Designing a minibinder against Q553D3

A phenylalanine sits among isoleucines and leucines on a helical face of the target, UniProt entry Q553D3, in a hydrophobic patch bordered by lysines and glutamates. A 95-residue minibinder lays its four strands across this face. The structures and binding outcomes described here are all predicted, and none is measured.

Target sequence: NRFKSVNELYSTELSYLNSLLILRDFYFIPMEVEARVTKLFKSEEINKVFSNLKSILQISTEITHLLEERLSVSPVKIGDIFVKFAPIFKIYVEYVNNFDKVAPQLKAMTENPQSKKFFSEQRNKSRVATDINSLLIMPVQRCPRYELLLREILKHTQEDHVEFKNIKSAYESIKDINKYINDR

Starting binder: GSRVKILVIVMGDSPEKLREFAERVIEEARKLAEKLGGKITVVVTEDGNRLLITITVEGLTPEEAKEIAERLKELAEELAKKLGLEVYIIVEIEK

Structure prediction before any mutation:
């Protein structure tokens, strides 16, 4: 039903945000510290691995906050959020276009035993079984996932529902953004 | 009172123009907040050729929150155009 599909959008956004926070707090920031203090990493290597992660994290933070507010009010209205954010998702192009370089970069870095030890230690500190590669792919998968989630919400939204127009517009906007990202 | 939150994402190839953009938008936000008696918080995050600017003003009437939102959005759009920068703006007004 509609309620379940909207809650799935929220719960998966929260899970996505948490994964981005793990990338920032246990990998990106500690790697920047090591680059400055021990010279274990070069800034160029760090930037190649993470691309525009900070921008993506901020966007997910805002979407999560808005979804939490909208879910606490009746009737639940979330379509306008995705209409507003759709143009901003164009920044995902940079992340997606960089992604085929990430695994080779990480492999090259982990040929150094000190770097391999660093990644193992940070993974243990994060208490997440998922390796960094599995976290880094999540932004690549998120915009296509928004399309599927919005399609499911639209499927359960009657044409005379107050949200129909905005959900339909949101779905179509995200679909266009996914084409934009795929063509670039 | 009412609260306005404005997220501005501005991007371009000139660090100097990005700084000019941020300084002018933040200065105007502070002036408006002071004039209307609102409490302002500003957070800026740098990410390559992007700045993410979050402006929050609290303690406003609904009319004041709408006024600040409209004026800052207009300024940000005009300034981005003048400086050749791309900008995205999200405005939220809350009770």
């Amino acid at each position: 039903n509609r309620f379940k599909s909207v809650n799935e959008l929220y719960s998966t956004e929260l899970s996505y945000l948490n994964s981005l926070l793990i990338l920032r707090d246990f990998y990106f920031i500690p790697m920047e510290v090591e680059a400055r203090v021990t010279k274990l990493f070069k800034s160029e290597e760090i930037n190649k691995v993470f691309s525009n992660l900070k921008s993506i994290l901020q966007i997910s933070t805002e979407i999560t906050h808005l979804l939490e507010e909208r879910l606490s009010v009746s009737p639940v209205k979330i379509g306008d959020i995705f209409v507003k954010f759709a143009p901003i998702f164009k920044i995902y192009v940079e992340y997606v276009n960089n992604f085929d370089k990430v695994a080779p970069q990480l492999k090259a870095m982990t040929e150094n035993p000190q770097s391999k030890k660093f990644f193992s230690e940070q993974r243990n500190k994060s208490r997440v079984a998922t390796d960094i590669n599995s976290l880094l792919i999540m932004p690549v998968q998120r915009c296509p996932r928004y399309e599927l989630l919005l399609r499911e919400i639209l499927k359960h939204t009657q044409e005379d529902h107050v949200e129909f127009k905005n959900i339909k517009s949101a779905y179509e906007s995200i679909k266009d953004i996914n084409k934009y990202i795929n063509d670039r | 009172g009412s609260r306005v939150k404005i997220l501005v994402i501005v991007m371009g190839d000139s660090p100097e123009k990005l700084r000019e953009f941020a300084e002018r938008v933040i200065e105007e936000a502070r002036k408006l907040a002071e004039k209307l008696g609102g409490k302002i918080t500003v957070v800026v995050t740098e990410d390559g050729n992007r700045l993410l600017i979050t402006i929050t003003v609290e303690g406003l009437t609904p009319e004041e929150a709408k006024e600040i939102a409209e004026r800052l959005k207009e300024l940000a759009e005009e300034l981005a155009k003048k400086l050749g920068l791309e900008v995205y703006i999200i405005v939220e007004i809350e009770k």

Each candidate changes the reference, the best binder so far, which at first is the starting design.

1. Aspartate 47 to tryptophan comes with isoleucine 90 to leucine. The aspartate hydrogen-bonds to target Ser55, while the isoleucine rests on target Lys84, Phe85 and Ile88. Predicted affinity is far lower, and no reliable complex emerges. Lost hydrogen bonds and added bulk may be responsible, but neither change is isolated.

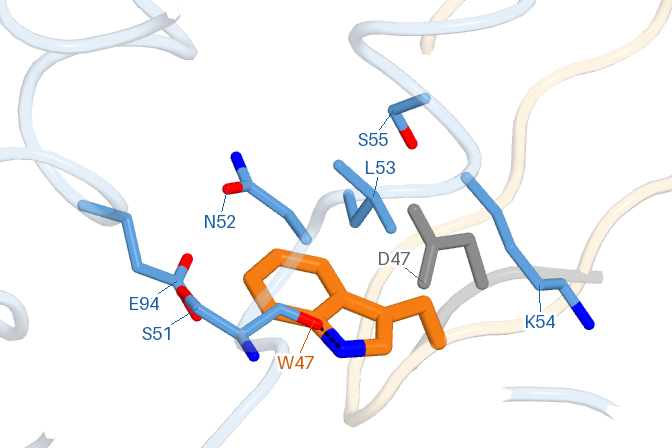
Aspartate 47 (gray) to tryptophan (orange), with target residues including Asn52, Lys54 and Ser55 in blue. Each close-up shows one of several predicted models, with close polar atoms joined by dashes; only those that persist from model to model count as bonds in the text.

2. The changes are threonine 54 to valine and threonine 56 to valine. The first threonine grazes target Gln58; the second has no lasting target contact. The candidate underperforms in silico. The valines add no contacts, and binder Glu92 loses its salt bridge to target Lys84, for no evident reason.

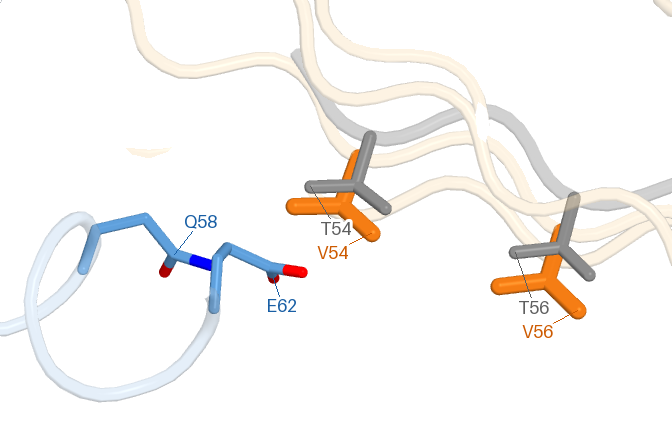
Threonines 54 and 56 to valine, with target Gln58 and Glu62.

3. Lysine 5 to methionine replaces a salt-bridge partner of target Glu62, alongside threonine 54 to valine near target Gln58. Predicted affinity is essentially unchanged. Met5 hardly reaches the target, but Val54 settles against target Gln58 and Glu62, and contacts form elsewhere, perhaps offsetting the lost bridge.

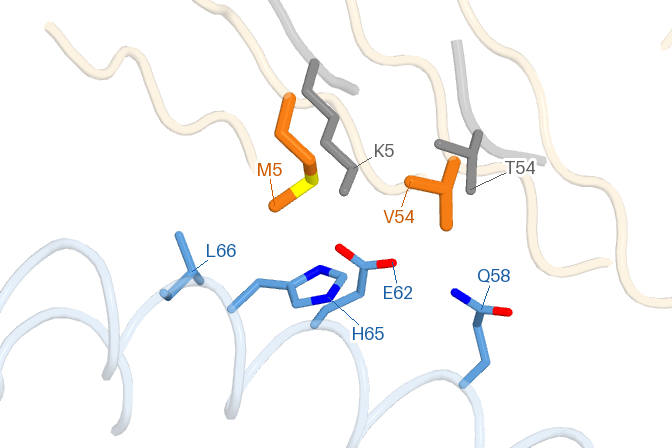
Threonine 54 to valine and lysine 5 to methionine, with target Gln58, Glu62 and Leu66.

4. Threonine 45 to glutamate, at a residue lying against target Lys54, accompanies threonine 54 to valine. This candidate comes out slightly ahead in the prediction and becomes the reference. Glu45 adds a salt bridge to that lysine, a plausible contributor, while Val54 only brushes target Gln58.

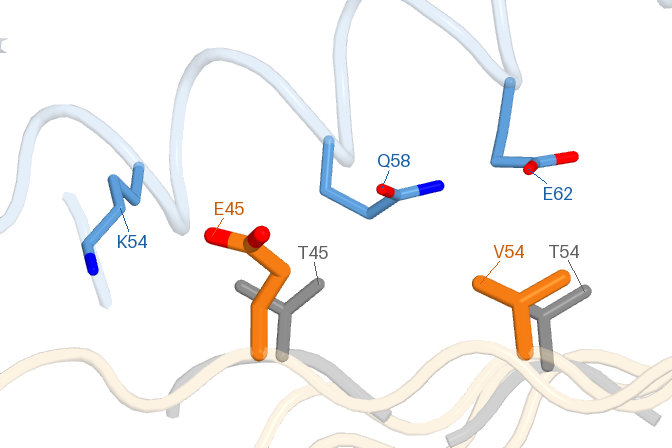
Threonine 45 to glutamate and threonine 54 to valine, with target Lys54, Gln58 and Glu62.

5. Glutamate 45 to threonine reverts the partner of target Lys54, and glutamate 92 to glutamine neutralizes a residue touching target Leu66. Predicted affinity falls. Both side chains keep their packing, but the bridge disappears. Removing two negative charges near target lysines may be the cost.

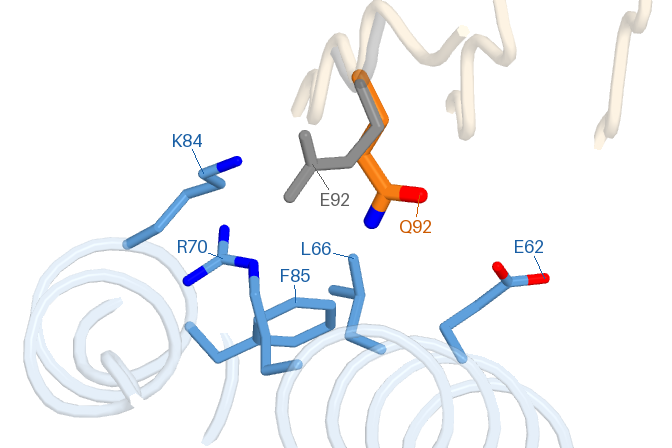
Glutamate 92 to glutamine, with target Leu66, Arg70 and Lys84.

6. Glutamate 45 to tryptophan is tried alone, again at the bridge to target Lys54. The candidate is predicted to bind far more weakly and cannot be placed with confidence. A large indole probably fits this polar edge poorly.

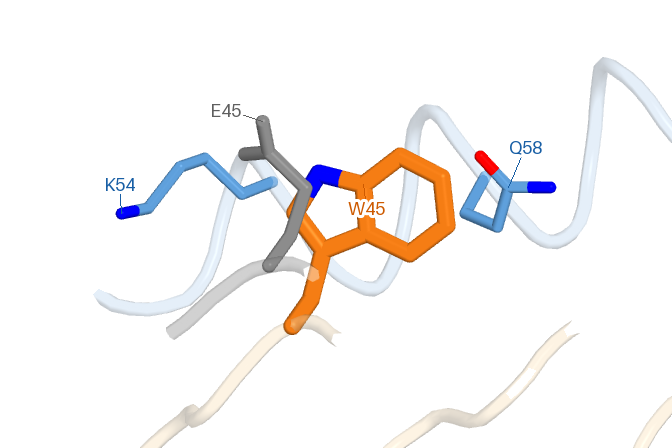
Glutamate 45 to tryptophan, with target Lys54 and Gln58.

7. Glutamate 45 to threonine, beside target Lys54, is now paired with leucine 72 to phenylalanine, at a helix position without steady target contact. Predicted affinity is slightly higher, and both changes carry forward. Phe72 stays off the interface, while binder Leu7 gains target Phe85, so the effect may be indirect. The bridge from position 45 appears dispensable.

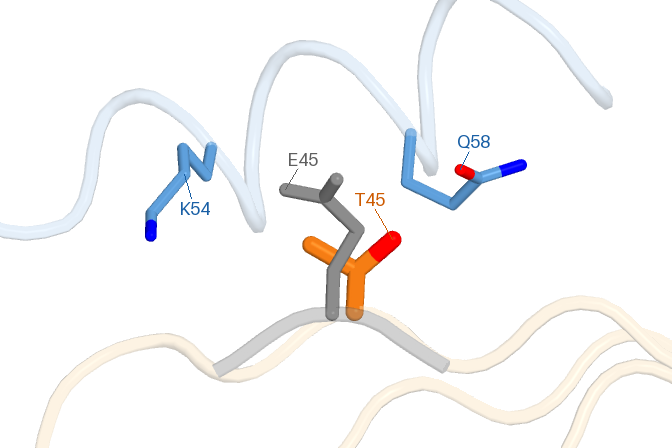
Glutamate 45 to threonine, with target Lys54 and Gln58.

8. Valine 54 to isoleucine enlarges a residue skimming target Gln58 and Glu62, and phenylalanine 72 to leucine reverts the helix position. The pair comes out behind in the prediction. Ile54 packs against both target residues, but binder Ile9 loses target Ile59 and binder Thr45 loses target Lys54. The extra bulk may shift the sheet.

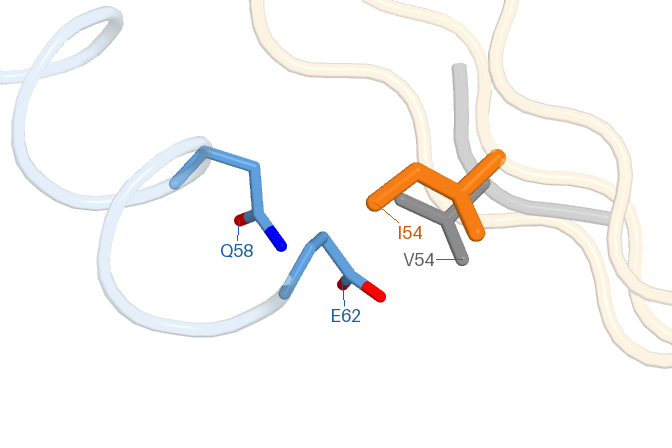
Valine 54 to isoleucine, with target Gln58 and Glu62.

9. Isoleucine 90 to tryptophan, over target Lys84, Phe85 and Ile88, joins phenylalanine 72 to leucine. Predicted affinity falls sharply. Trp90 trades target Ile88 for Leu66, and binder Glu92 loses its bridge to target Lys84. The ring is probably too large for this spot.

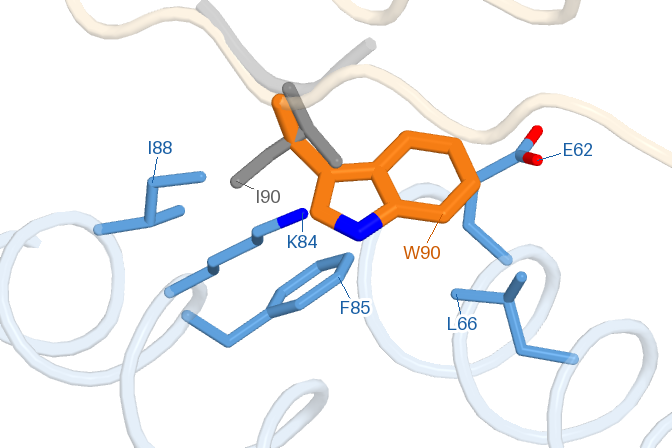
Isoleucine 90 to tryptophan, with target Leu66, Lys84, Phe85 and Ile88.

10. Leucine 52 to tyrosine alters a residue resting on target Ser55 and Gln58, again with phenylalanine 72 to leucine. The candidate underperforms badly in silico. With no trustworthy arrangement of the chains, there are no contacts to explain why.

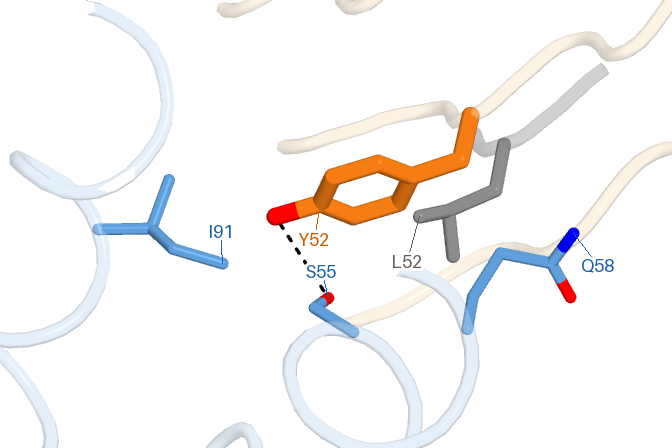
Leucine 52 to tyrosine, with target Ser55, Gln58 and Ile91.

11. Isoleucine 9 to methionine and methionine 11 to glutamate accompany phenylalanine 72 to leucine. Ile9 contacts target Ile59, and Met11 just reaches target Ile91. Predicted affinity rises, making this the reference. Met9 lies against target Ile88 and Lys90, and Glu11 forms a salt bridge with that lysine. Flexible packing and complementary charge may both help, and binder Phe72 is evidently not essential.

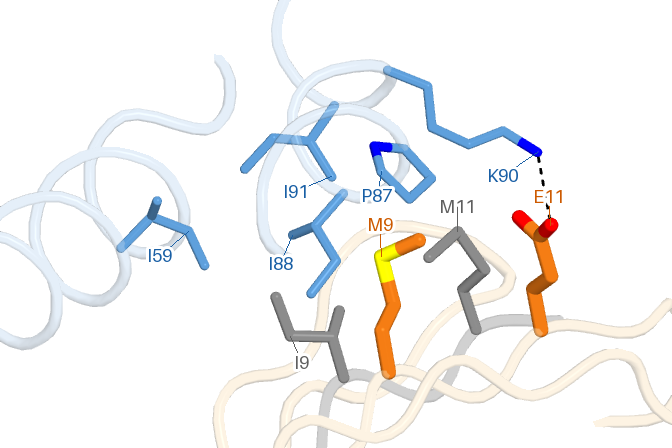
Isoleucine 9 to methionine and methionine 11 to glutamate, with target Ile59, Ile88, Lys90 and Ile91.

12. Leucine 7 to isoleucine is combined with leucine 52 to phenylalanine. Leu7 touches target Glu62 and Phe85; Leu52 now touches target Ser55 and Ile59. The candidate is predicted to bind slightly more tightly and is kept. Ile7 loses target Phe85, while Phe52 adds target Gln58. Since a ring fits here, tyrosine's trouble may have been burying its hydroxyl, though the surrounding sequence also differed.

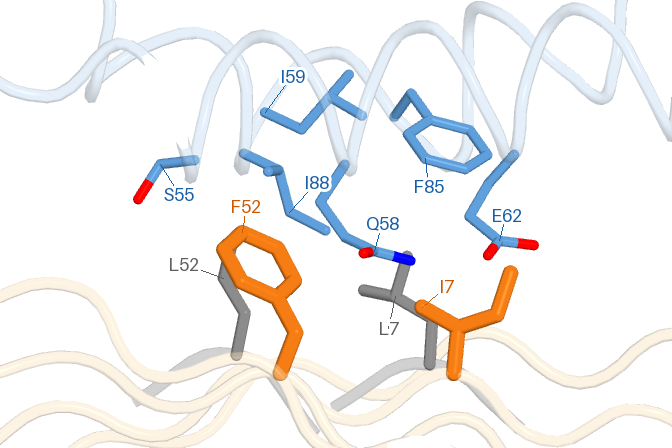
Leucine 52 to phenylalanine and leucine 7 to isoleucine, with target Ser55, Gln58, Ile59, Glu62 and Phe85.

13. This candidate takes isoleucine 7 to phenylalanine, valine 91 to glutamate and glutamate 94 to arginine. Ile7 contacts target Glu62, Val91 makes a backbone hydrogen bond to target Lys84, and Glu94 sits near the like-charged target Glu69. Predicted affinity holds about level. Phe7 reaches target Phe85, but the backbone bond goes and Arg94 scarcely meets target Glu69, so gains and losses may cancel.

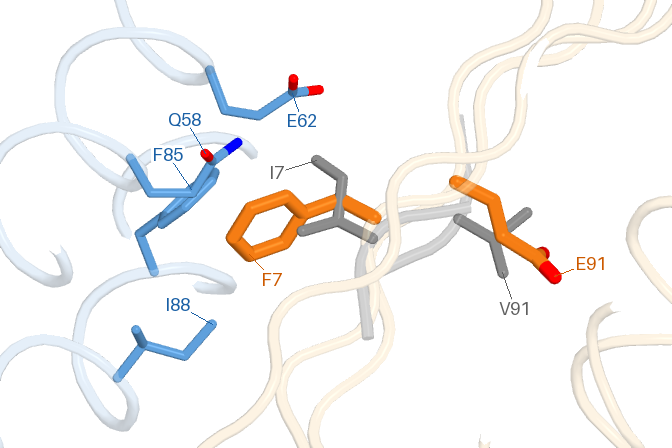
Isoleucine 7 to phenylalanine and valine 91 to glutamate, with target Glu62, Phe85 and Ile88.

14. Lysine 5 to arginine, at the bridge to target Glu62, comes with threonine 41 to arginine and leucine 60 to valine, both off the interface. The candidate roughly ties the reference in silico. Arg5 keeps the bridge and adds packing against target His65, apparently too little to matter here; the other two still make no steady contact.

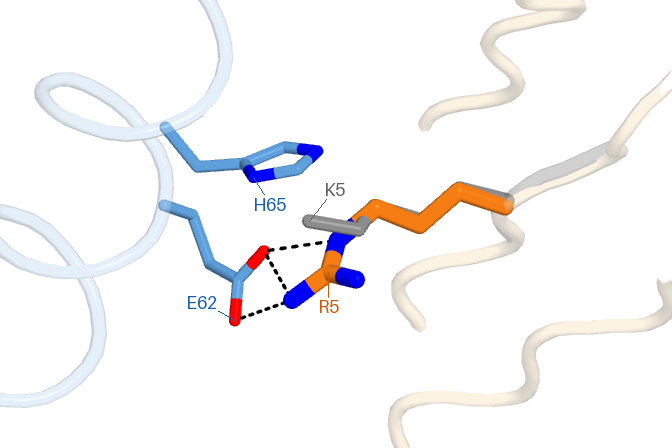
Lysine 5 to arginine, with target Glu62 and His65.

15. Methionine 9 to isoleucine shortens a residue spanning target Ile88 and Ile91, and glutamate 94 to arginine reverses the charge near target Glu69. Predicted affinity hardly moves. Arg94 bridges to that glutamate, while Ile9 gives up target Ile91, possibly an even exchange.

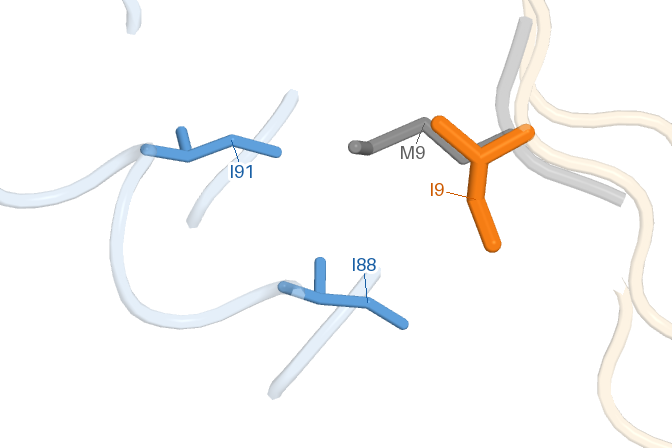
Methionine 9 to isoleucine, with target Ile88 and Ile91.

16. Valine 54 to asparagine is the sole change, at a residue now packed against target Glu62. Predicted affinity is lower. Asn54 hydrogen-bonds to the glutamate, which probably fails to repay the lost packing and the cost of shedding water. Asparagine also suits strands less well.

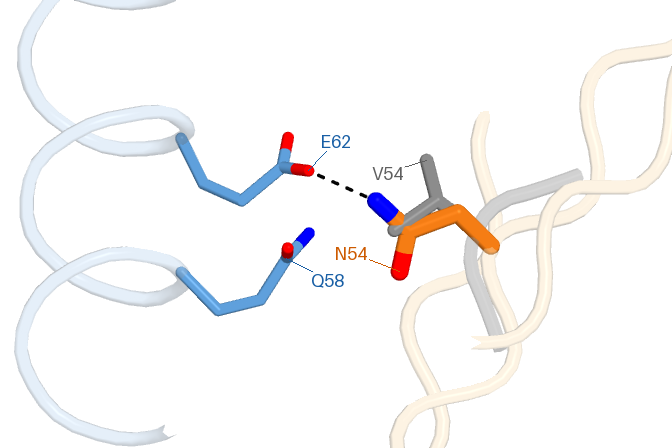
Valine 54 to asparagine, with target Gln58 and Glu62.

17. Lysine 5 to arginine, isoleucine 7 to phenylalanine and valine 91 to glutamate are combined. The first two old residues contact target Glu62, and the valine makes its backbone bond to target Lys84. The candidate outperforms the reference in silico and replaces it. Arg5 keeps the salt bridge and packs against target Glu62 and His65, Phe7 adds target Phe85, and Glu91 only grazes target Lys84. Binder Tyr88 and Glu94 gain hydrogen bonds to target Lys90 and His65, respectively. Each change appeared earlier in a level candidate, so the benefit may depend on the combination.

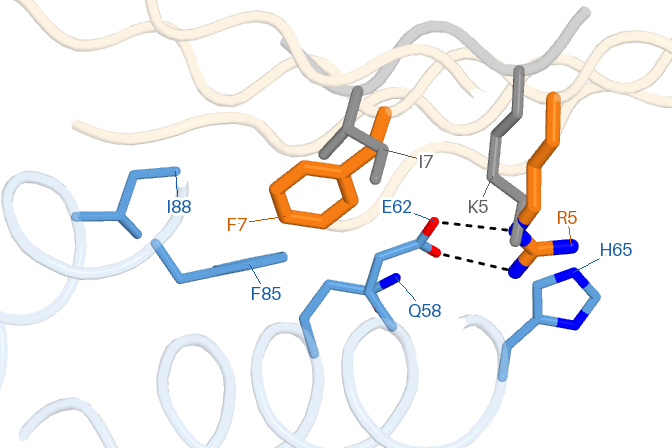
Isoleucine 7 to phenylalanine and lysine 5 to arginine, with target Glu62, His65 and Phe85.

Candidate 17 is the best overall, with a confidently modelled interface and far higher predicted affinity than the start. It carries forward Arg5, Phe7, Met9, Glu11, Phe52, Val54 and Glu91.

Final binder: GSRVRIFVMVEGDSPEKLREFAERVIEEARKLAEKLGGKITVVVTEDGNRLFIVITVEGLTPEEAKEIAERLKELAEELAKKLGLEVYIIEEIEK

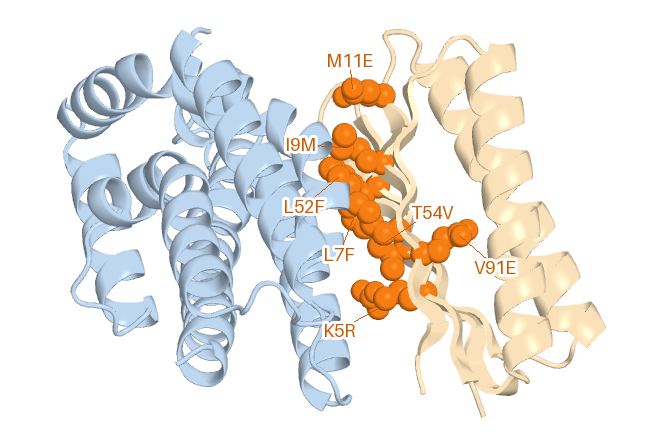
The final complex, target pale blue and binder pale orange, with side chains that differ from the start as orange spheres.

The predictions favor a hydrophobic center on the binder's sheet: Phe7 and Ile90 on target Phe85, Met9 on target Ile88 and Ile91, and Tyr88 over target Pro87, Ile88 and Lys90. Nearby, they favor Phe52 against target Ser55 and Gln58, and a compact valine at binder position 54.

Around that center they favor matched polar partners. Binder Arg3 and Arg5 pair with target Glu69 and Glu62, binder Glu11 and Glu86 with target Lys90, and binder Glu92 with target Arg70. The binder's small Thr45 and Asp47 hydrogen-bond to target Gln58 and Ser55.

They disfavor tryptophan at binder position 45 and asparagine at 54, each tested alone. Tryptophan at 47 or 90, tyrosine at 52 and isoleucine at 54 also look best avoided, though each came with another change.